# Mutations in a minibinder against a gamma-butyrobetaine hydroxylase-like domain

The surface covered by this binder consists of strands, their flanking loops and a helix tryptophan. It belongs to a gamma-butyrobetaine hydroxylase-like N-terminal domain-containing protein from Pseudomonadota. The 63-residue minibinder pairs its first strand with a target strand and lays its second and third strands over the neighboring loops. All structures and outcomes here are model predictions, not experimental findings.

Target sequence: MAGLTKDTPLPTAITLHQKSRVLEIAFDDGRSFSLPYEYLRVYSPSAEVRGHGPGQEKLQANKRDVAVERVEPVGSYALKPVFSDGHDSGLYSWDYLHELGMNYETWWADYLAKLDAAGLSRDPQPPSAAPSGSGCGSGSCGCKS

Starting binder: QSRDYRIVALRMKENEAEKAERILARLRKKYPGRKVEMKRLSDKYEDGRPLTMYFIEILDEEQ

This is the structural model for those sequences.
Amino acid sequence: MAGLTKDTPLPTAITLHQKSRVLEIAFDDGRSFSLPYEYLRVYSPSAEVRGHGPGQEKLQANKRDVAVERVEPVGSYALKPVFSDGHDSGLYSWDYLHELGMNYETWWADYLAKLDAAGLSRDPQPPSAAPSGSGCGSGSCGCKS
Amino acid sequence: QSRDYRIVALRMKENEAEKAERILARLRKKYPGRKVEMKRLSDKYEDGRPLTMYFIEILDEEQ
């Protein structure tokens, strides 16, 4: 049963550190976590990231520079971040935020390993990646000189 | 220039509204020139006990 139980940790403070791109969250169990915006983005509990069922998760790449522009409390049970890449469909329950914090080292390492195995990068992809069939004729060079 | 965006979340008993207002007033003094808003949200635990949360948002109005 998803919901508020007596054991659900409740937040006491949430801070978006815009320079370091970290969401800091403190809970009433005395724990606090610093969650990088990228980590939140690539582990978003949204259908865009989790897919429509088990085994359909979509590995998120090119998210190093993603920011959180704002967060919105949703009822008394969750937080909705609005990301700078337009992603705003993830609803992060307090339990999930706490779980993200408790598992950061393991889950981040797992993500990096998956990214490496797929030959993908954390870095933003250049906007004018060459179209198929040509390396020198990239549209991004624009034929300007 | 971007500033940190902050939420103070408070779990309060139903009869503690004055305490929430005092904290709000203190935060407004601490963050002059910032938009400081309070939302009161009431929910229930799965076992039916009431839960009241106050969320005080300190927003960057300068961006």

Each mutant is made from and compared with the current lead, initially the starting binder.

## The binder's three strands

L41F is predicted to be advantageous and is carried forward. In the second strand, binder Leu41 rests on target Gly75 and hydrogen-bonds through its backbone to target Ser76. Phenylalanine keeps both interactions and also lies against Ser76, suggesting that its broad ring covers this loop more fully.

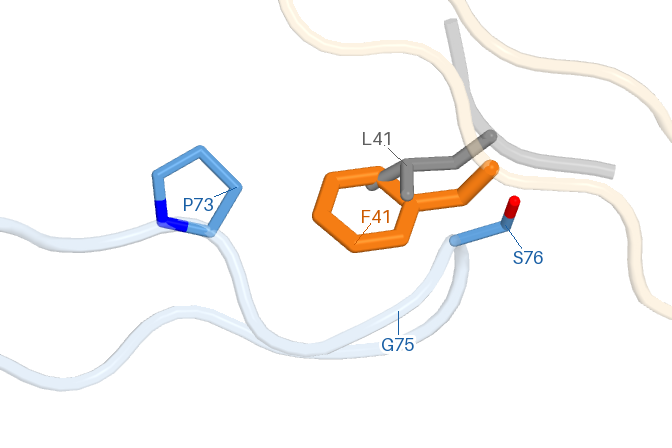
L41F beside target Pro73, Gly75 and Ser76, with the old side chain gray, the new one orange and target residues blue. Only one of the repeated predictions is pictured each time, with dashes for its possible hydrogen bonds; the text counts only contacts that most of the models share.

With A9E, predicted binding is far weaker. Binder Ala9, in the first strand, fits against target Pro11 and Thr12 and shares a backbone hydrogen bond with the latter. Glutamate only grazes Thr12, the pose shifts, and binder Tyr5 loses its pairing with target Leu16. A long, charged side chain probably cannot fit here.

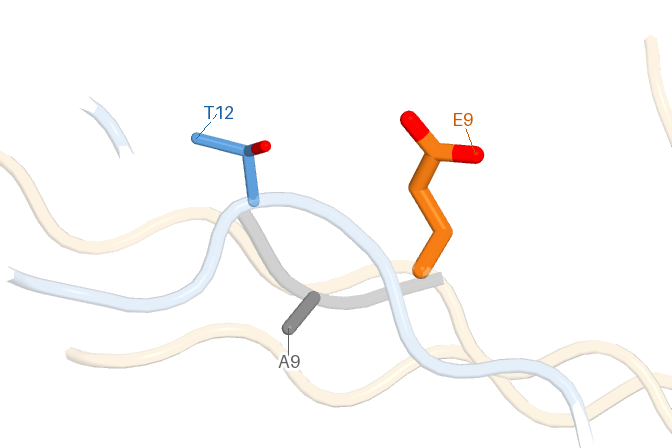
A9E near target Thr12, with the old binder laid onto the new pose.

E57N is inferior by the score. Binder Glu57, in the third strand, just brushes target Val71 and Pro73, while asparagine makes no lasting contact. Such marginal contacts do not explain the decline.

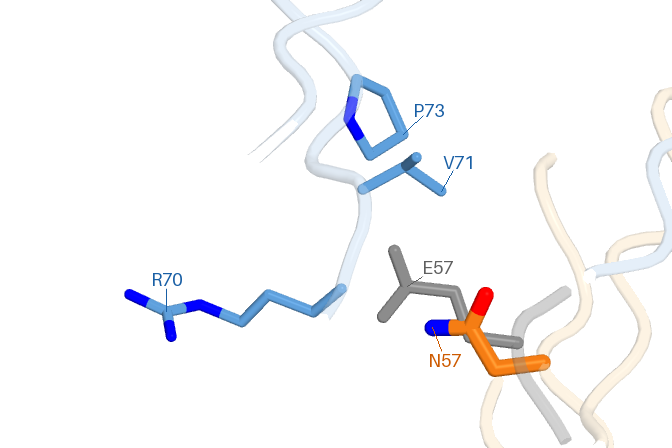
E57N with target Arg70, Val71 and Pro73.

## The binder's loops and adjoining sheet

E46D is predicted to be tolerated, and the current lead stays. Binder Glu46, in the loop after the second strand, forms a backbone hydrogen bond with target Leu4. Aspartate retains it, adds hydrogen bonding to that backbone and touches target Gly3 and Leu4, without evident benefit.

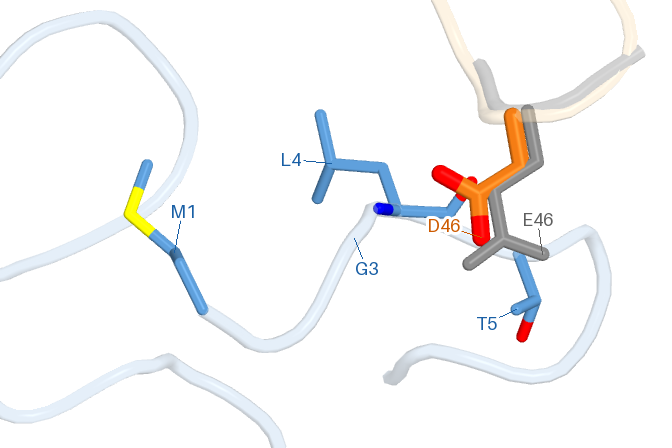
E46D with target Met1, Gly3, Leu4 and Thr5.

E46P leaves predicted binding about the same. Proline has no amide hydrogen, and the backbone bond to target Leu4 gives way to packing against that residue. Either the bond contributes little or the packing compensates.

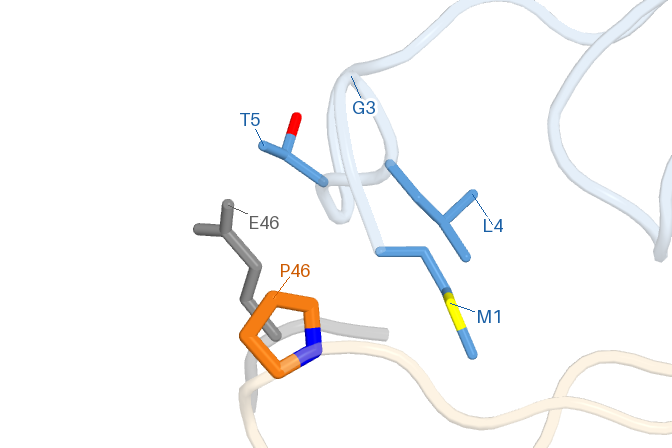
E46P with target Met1, Gly3, Leu4 and Thr5.

The A9W mutant is much less likely to bind, by the model. Tryptophan keeps contact with target Pro11 and reaches target Trp94, but gives up alanine's packing and backbone bond at target Thr12. Binder Phe41 also parts from target Ser76, and binder Tyr5 from target Val71, suggesting that the bulky ring disturbs the wider fit.

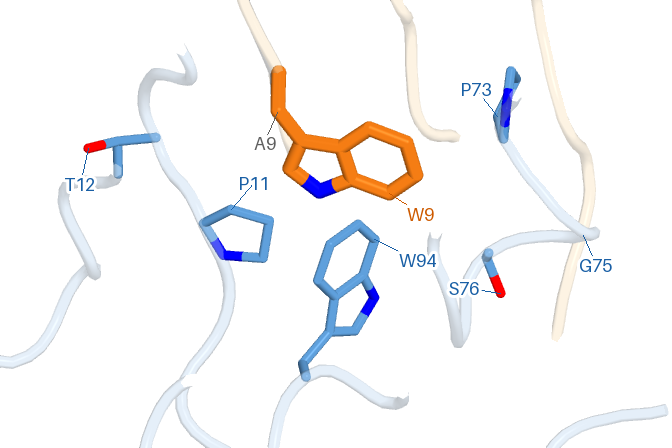
A9W among target Pro11, Thr12, Pro73, Gly75, Ser76 and Trp94.

D4K is predicted to be damaging. Just before the first strand, binder Asp4 touches target Leu16 and His17 and hydrogen-bonds to the backbone of target Gln18. Lysine holds none of these contacts. A short hydrogen-bond acceptor seems to suit this spot better than a long, positively charged donor.

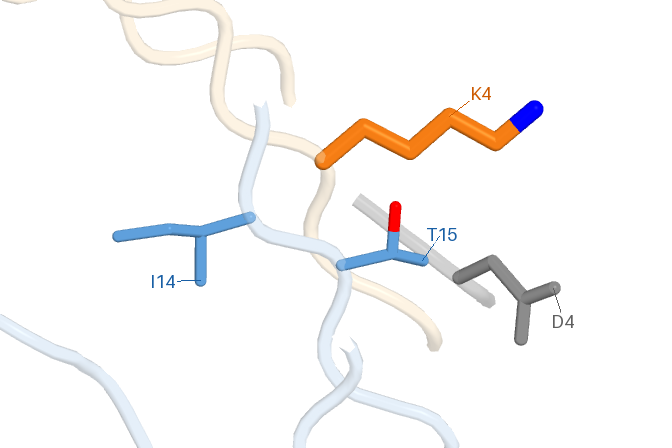
D4K near target Ile14 and Thr15, with the old binder laid onto the new pose.

By the score, E46A is level with the current lead. Alanine preserves the backbone bond to target Leu4, so the glutamate side chain appears dispensable.

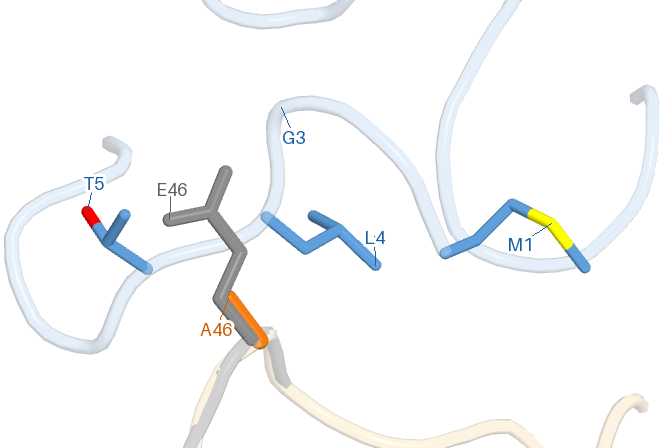
E46A with target Met1, Gly3, Leu4 and Thr5.

## The sheet facing target Pro11, Thr15 and Ser76

Predicted binding is much weaker for M53V. From the third strand, binder Met53 spans target Pro11 and Ser76, whereas valine reaches only Ser76. Backbone hydrogen bonds also disappear between binder Ala9 and target Thr12 and between binder Phe41 and target Ser76. The shorter, branched side chain may support the sheet poorly between these two target loops.

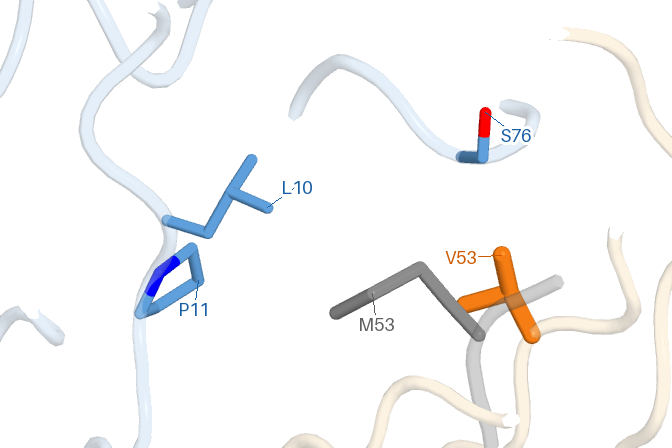
M53V with target Leu10, Pro11 and Ser76.

A9V is predicted to be tolerated but is not kept. Valine retains alanine's packing on target Pro11 and Thr12, along with the backbone bond, so a modestly larger nonpolar group apparently fits. Among the changes elsewhere, binder Arg11 gains a salt bridge to target Asp28, while binder Asp4 loses its bond to target Gln18.

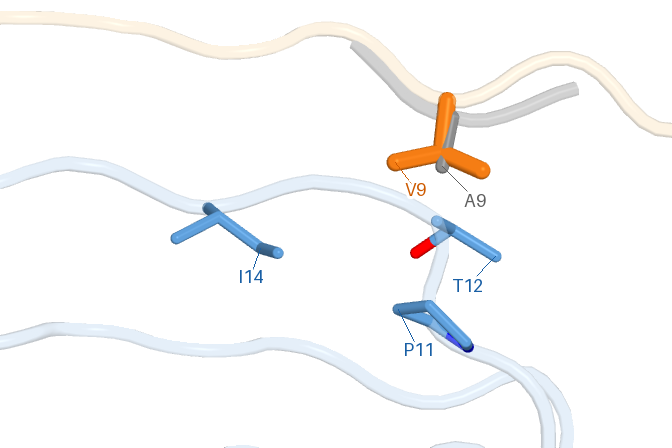
A9V with target Pro11, Thr12 and Ile14.

D43K makes the design less likely to bind, by the model. Binder Asp43, in the second strand, hydrogen-bonds to both the backbone and side chain of target Ser76 and touches target Tyr77. Lysine keeps only the Tyr77 contact. The likely cost is the carboxylate, which accepts hydrogen bonds that a charged amine cannot.

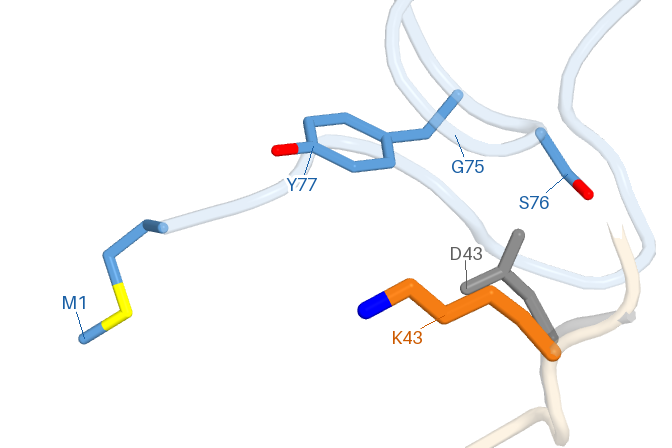
D43K with target Met1, Gly75, Ser76 and Tyr77.

A9P is superior by the score and joins L41F in the current lead. Proline gives up the backbone bond to target Thr12 but extends the packing from target Pro11 and Thr12 to Ala13 and Ile14. Binder Ile7, Phe41 and Phe55 gain contacts with target Ile14, Pro73 and Ser76, respectively, although binder Met53 leaves target Pro11. Taken with the other mutations here, this suggests that a compact nonpolar fit matters more than the hydrogen bond.

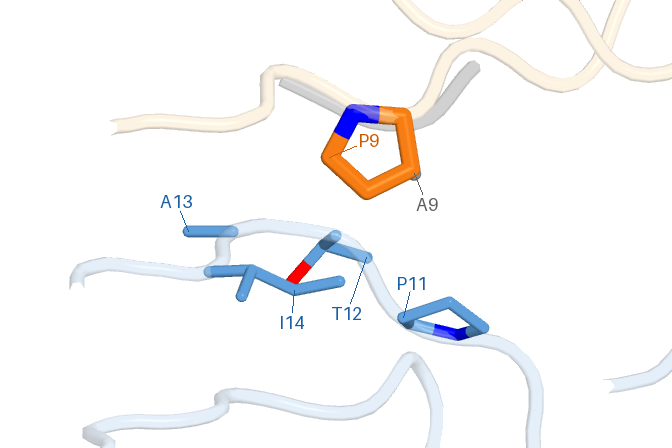
A9P with target Pro11, Thr12, Ala13 and Ile14.

Predicted binding is stronger with R6I, which is also carried forward. Binder Arg6, in the first strand, lies against target Thr15, while isoleucine only skims target Ile14 and Thr15. Binder Tyr5 moves its hydrogen bond from the backbone of target Val71 to that of Glu69, and binder Phe41 loses its bond to target Ser76. These contacts do not clearly explain the gain, though isoleucine's preference for strands may help.

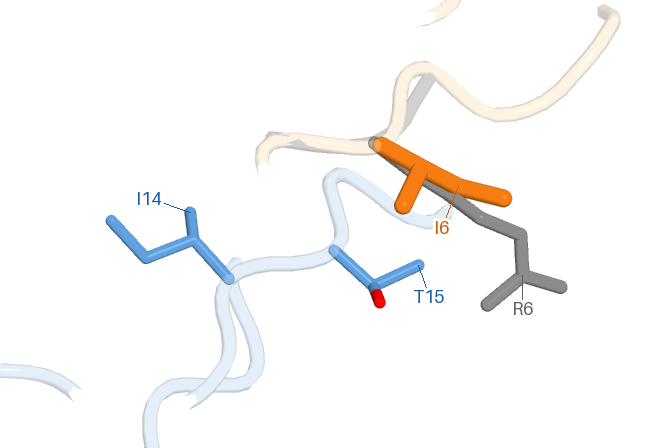
R6I with target Ile14 and Thr15.

## The binder's peripheral loops

The S2P mutant is about as likely to bind as the current lead, by the model, and is not retained. Near the binder's N-terminus, serine and proline both touch target Gln18. Binder Phe41 regains its backbone bond to target Ser76 with no clear effect.

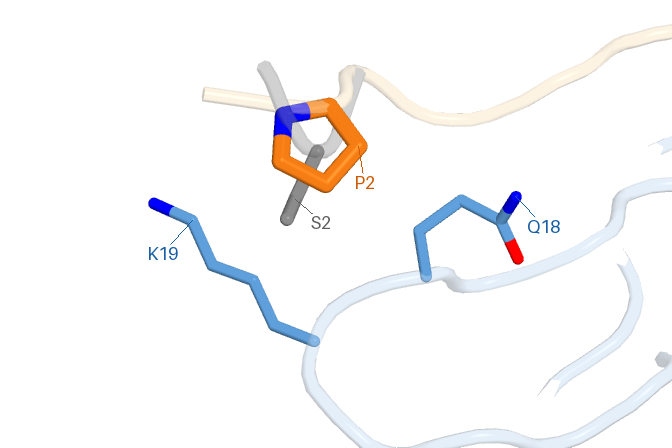
S2P with target Gln18 and Lys19.

E46K is predicted to be tolerated, leaving the current lead in place. Lysine keeps the backbone bond to target Leu4 and leans on target Gly3 instead of Thr5. Even charge reversal seems to matter little at this position.

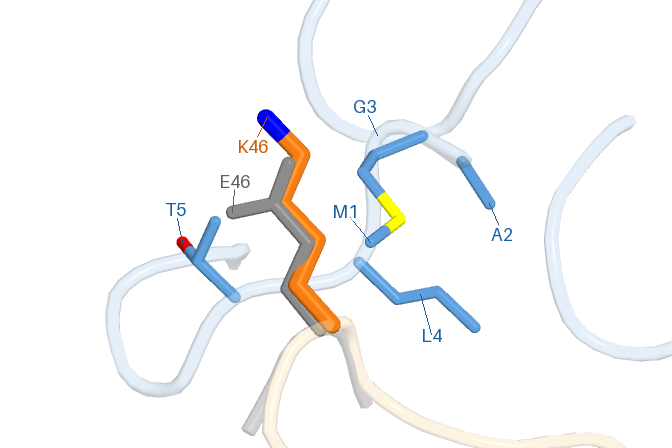
E46K with target Met1, Ala2, Gly3, Leu4 and Thr5.

For N15T, predicted binding is essentially unchanged, and the mutation is not kept. Neither asparagine nor threonine at this binder loop position makes persistent contact with the target, which is consistent with the neutral result.

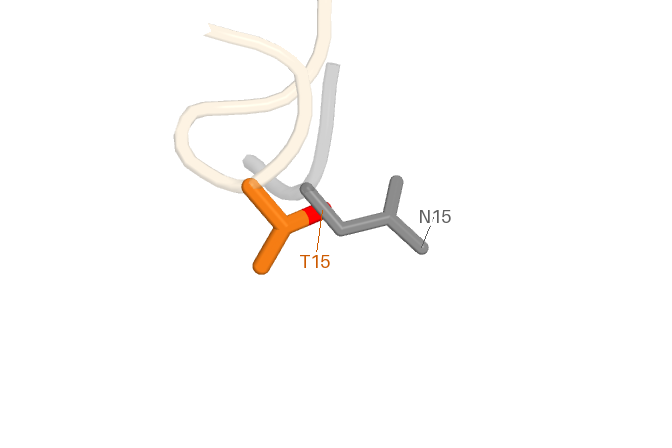
N15T, with no target residue close enough to be drawn.

## The interface as a whole

The best design carries R6I/A9P/L41F. It is far superior to the starting binder by the score, and its interface is predicted with confidence.

Final binder: QSRDYIIVPLRMKENEAEKAERILARLRKKYPGRKVEMKRFSDKYEDGRPLTMYFIEILDEEQ

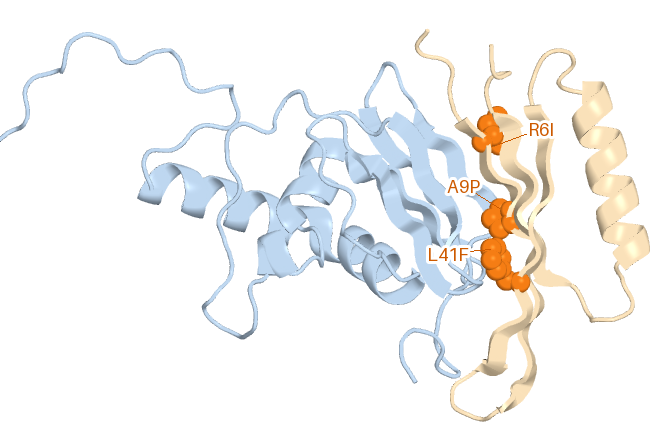
The final complex, with the target pale blue, the binder pale orange and side chains that differ from the start as orange spheres.

The predictions favor a binder that pairs with the target strand, here through backbone bonds from binder Tyr5 and Ile7 to target Leu16 and Ile14. Along that binder strand, isoleucine is preferred to arginine at position 6. Position 9 calls for a compact nonpolar residue, with proline the best of those tried.

Over the target loop around Ser76, the model favors an aromatic ring at binder position 41 and the longer methionine over valine at 53. Binder Phe55, which is not varied, covers target Pro73 and Trp94. Short hydrogen-bond acceptors suit binder positions 4 and 43, where aspartates engage target His17 and Gln18 at one site and target Ser76 at the other.

Binder position 46 accepts varied side chains, and positions 2 and 15 tolerate the mutations tried. The changes to avoid, by these predictions, are a bulky or acidic residue at binder position 9, valine at 53, lysine at 4 or 43, and asparagine in place of glutamate at 57.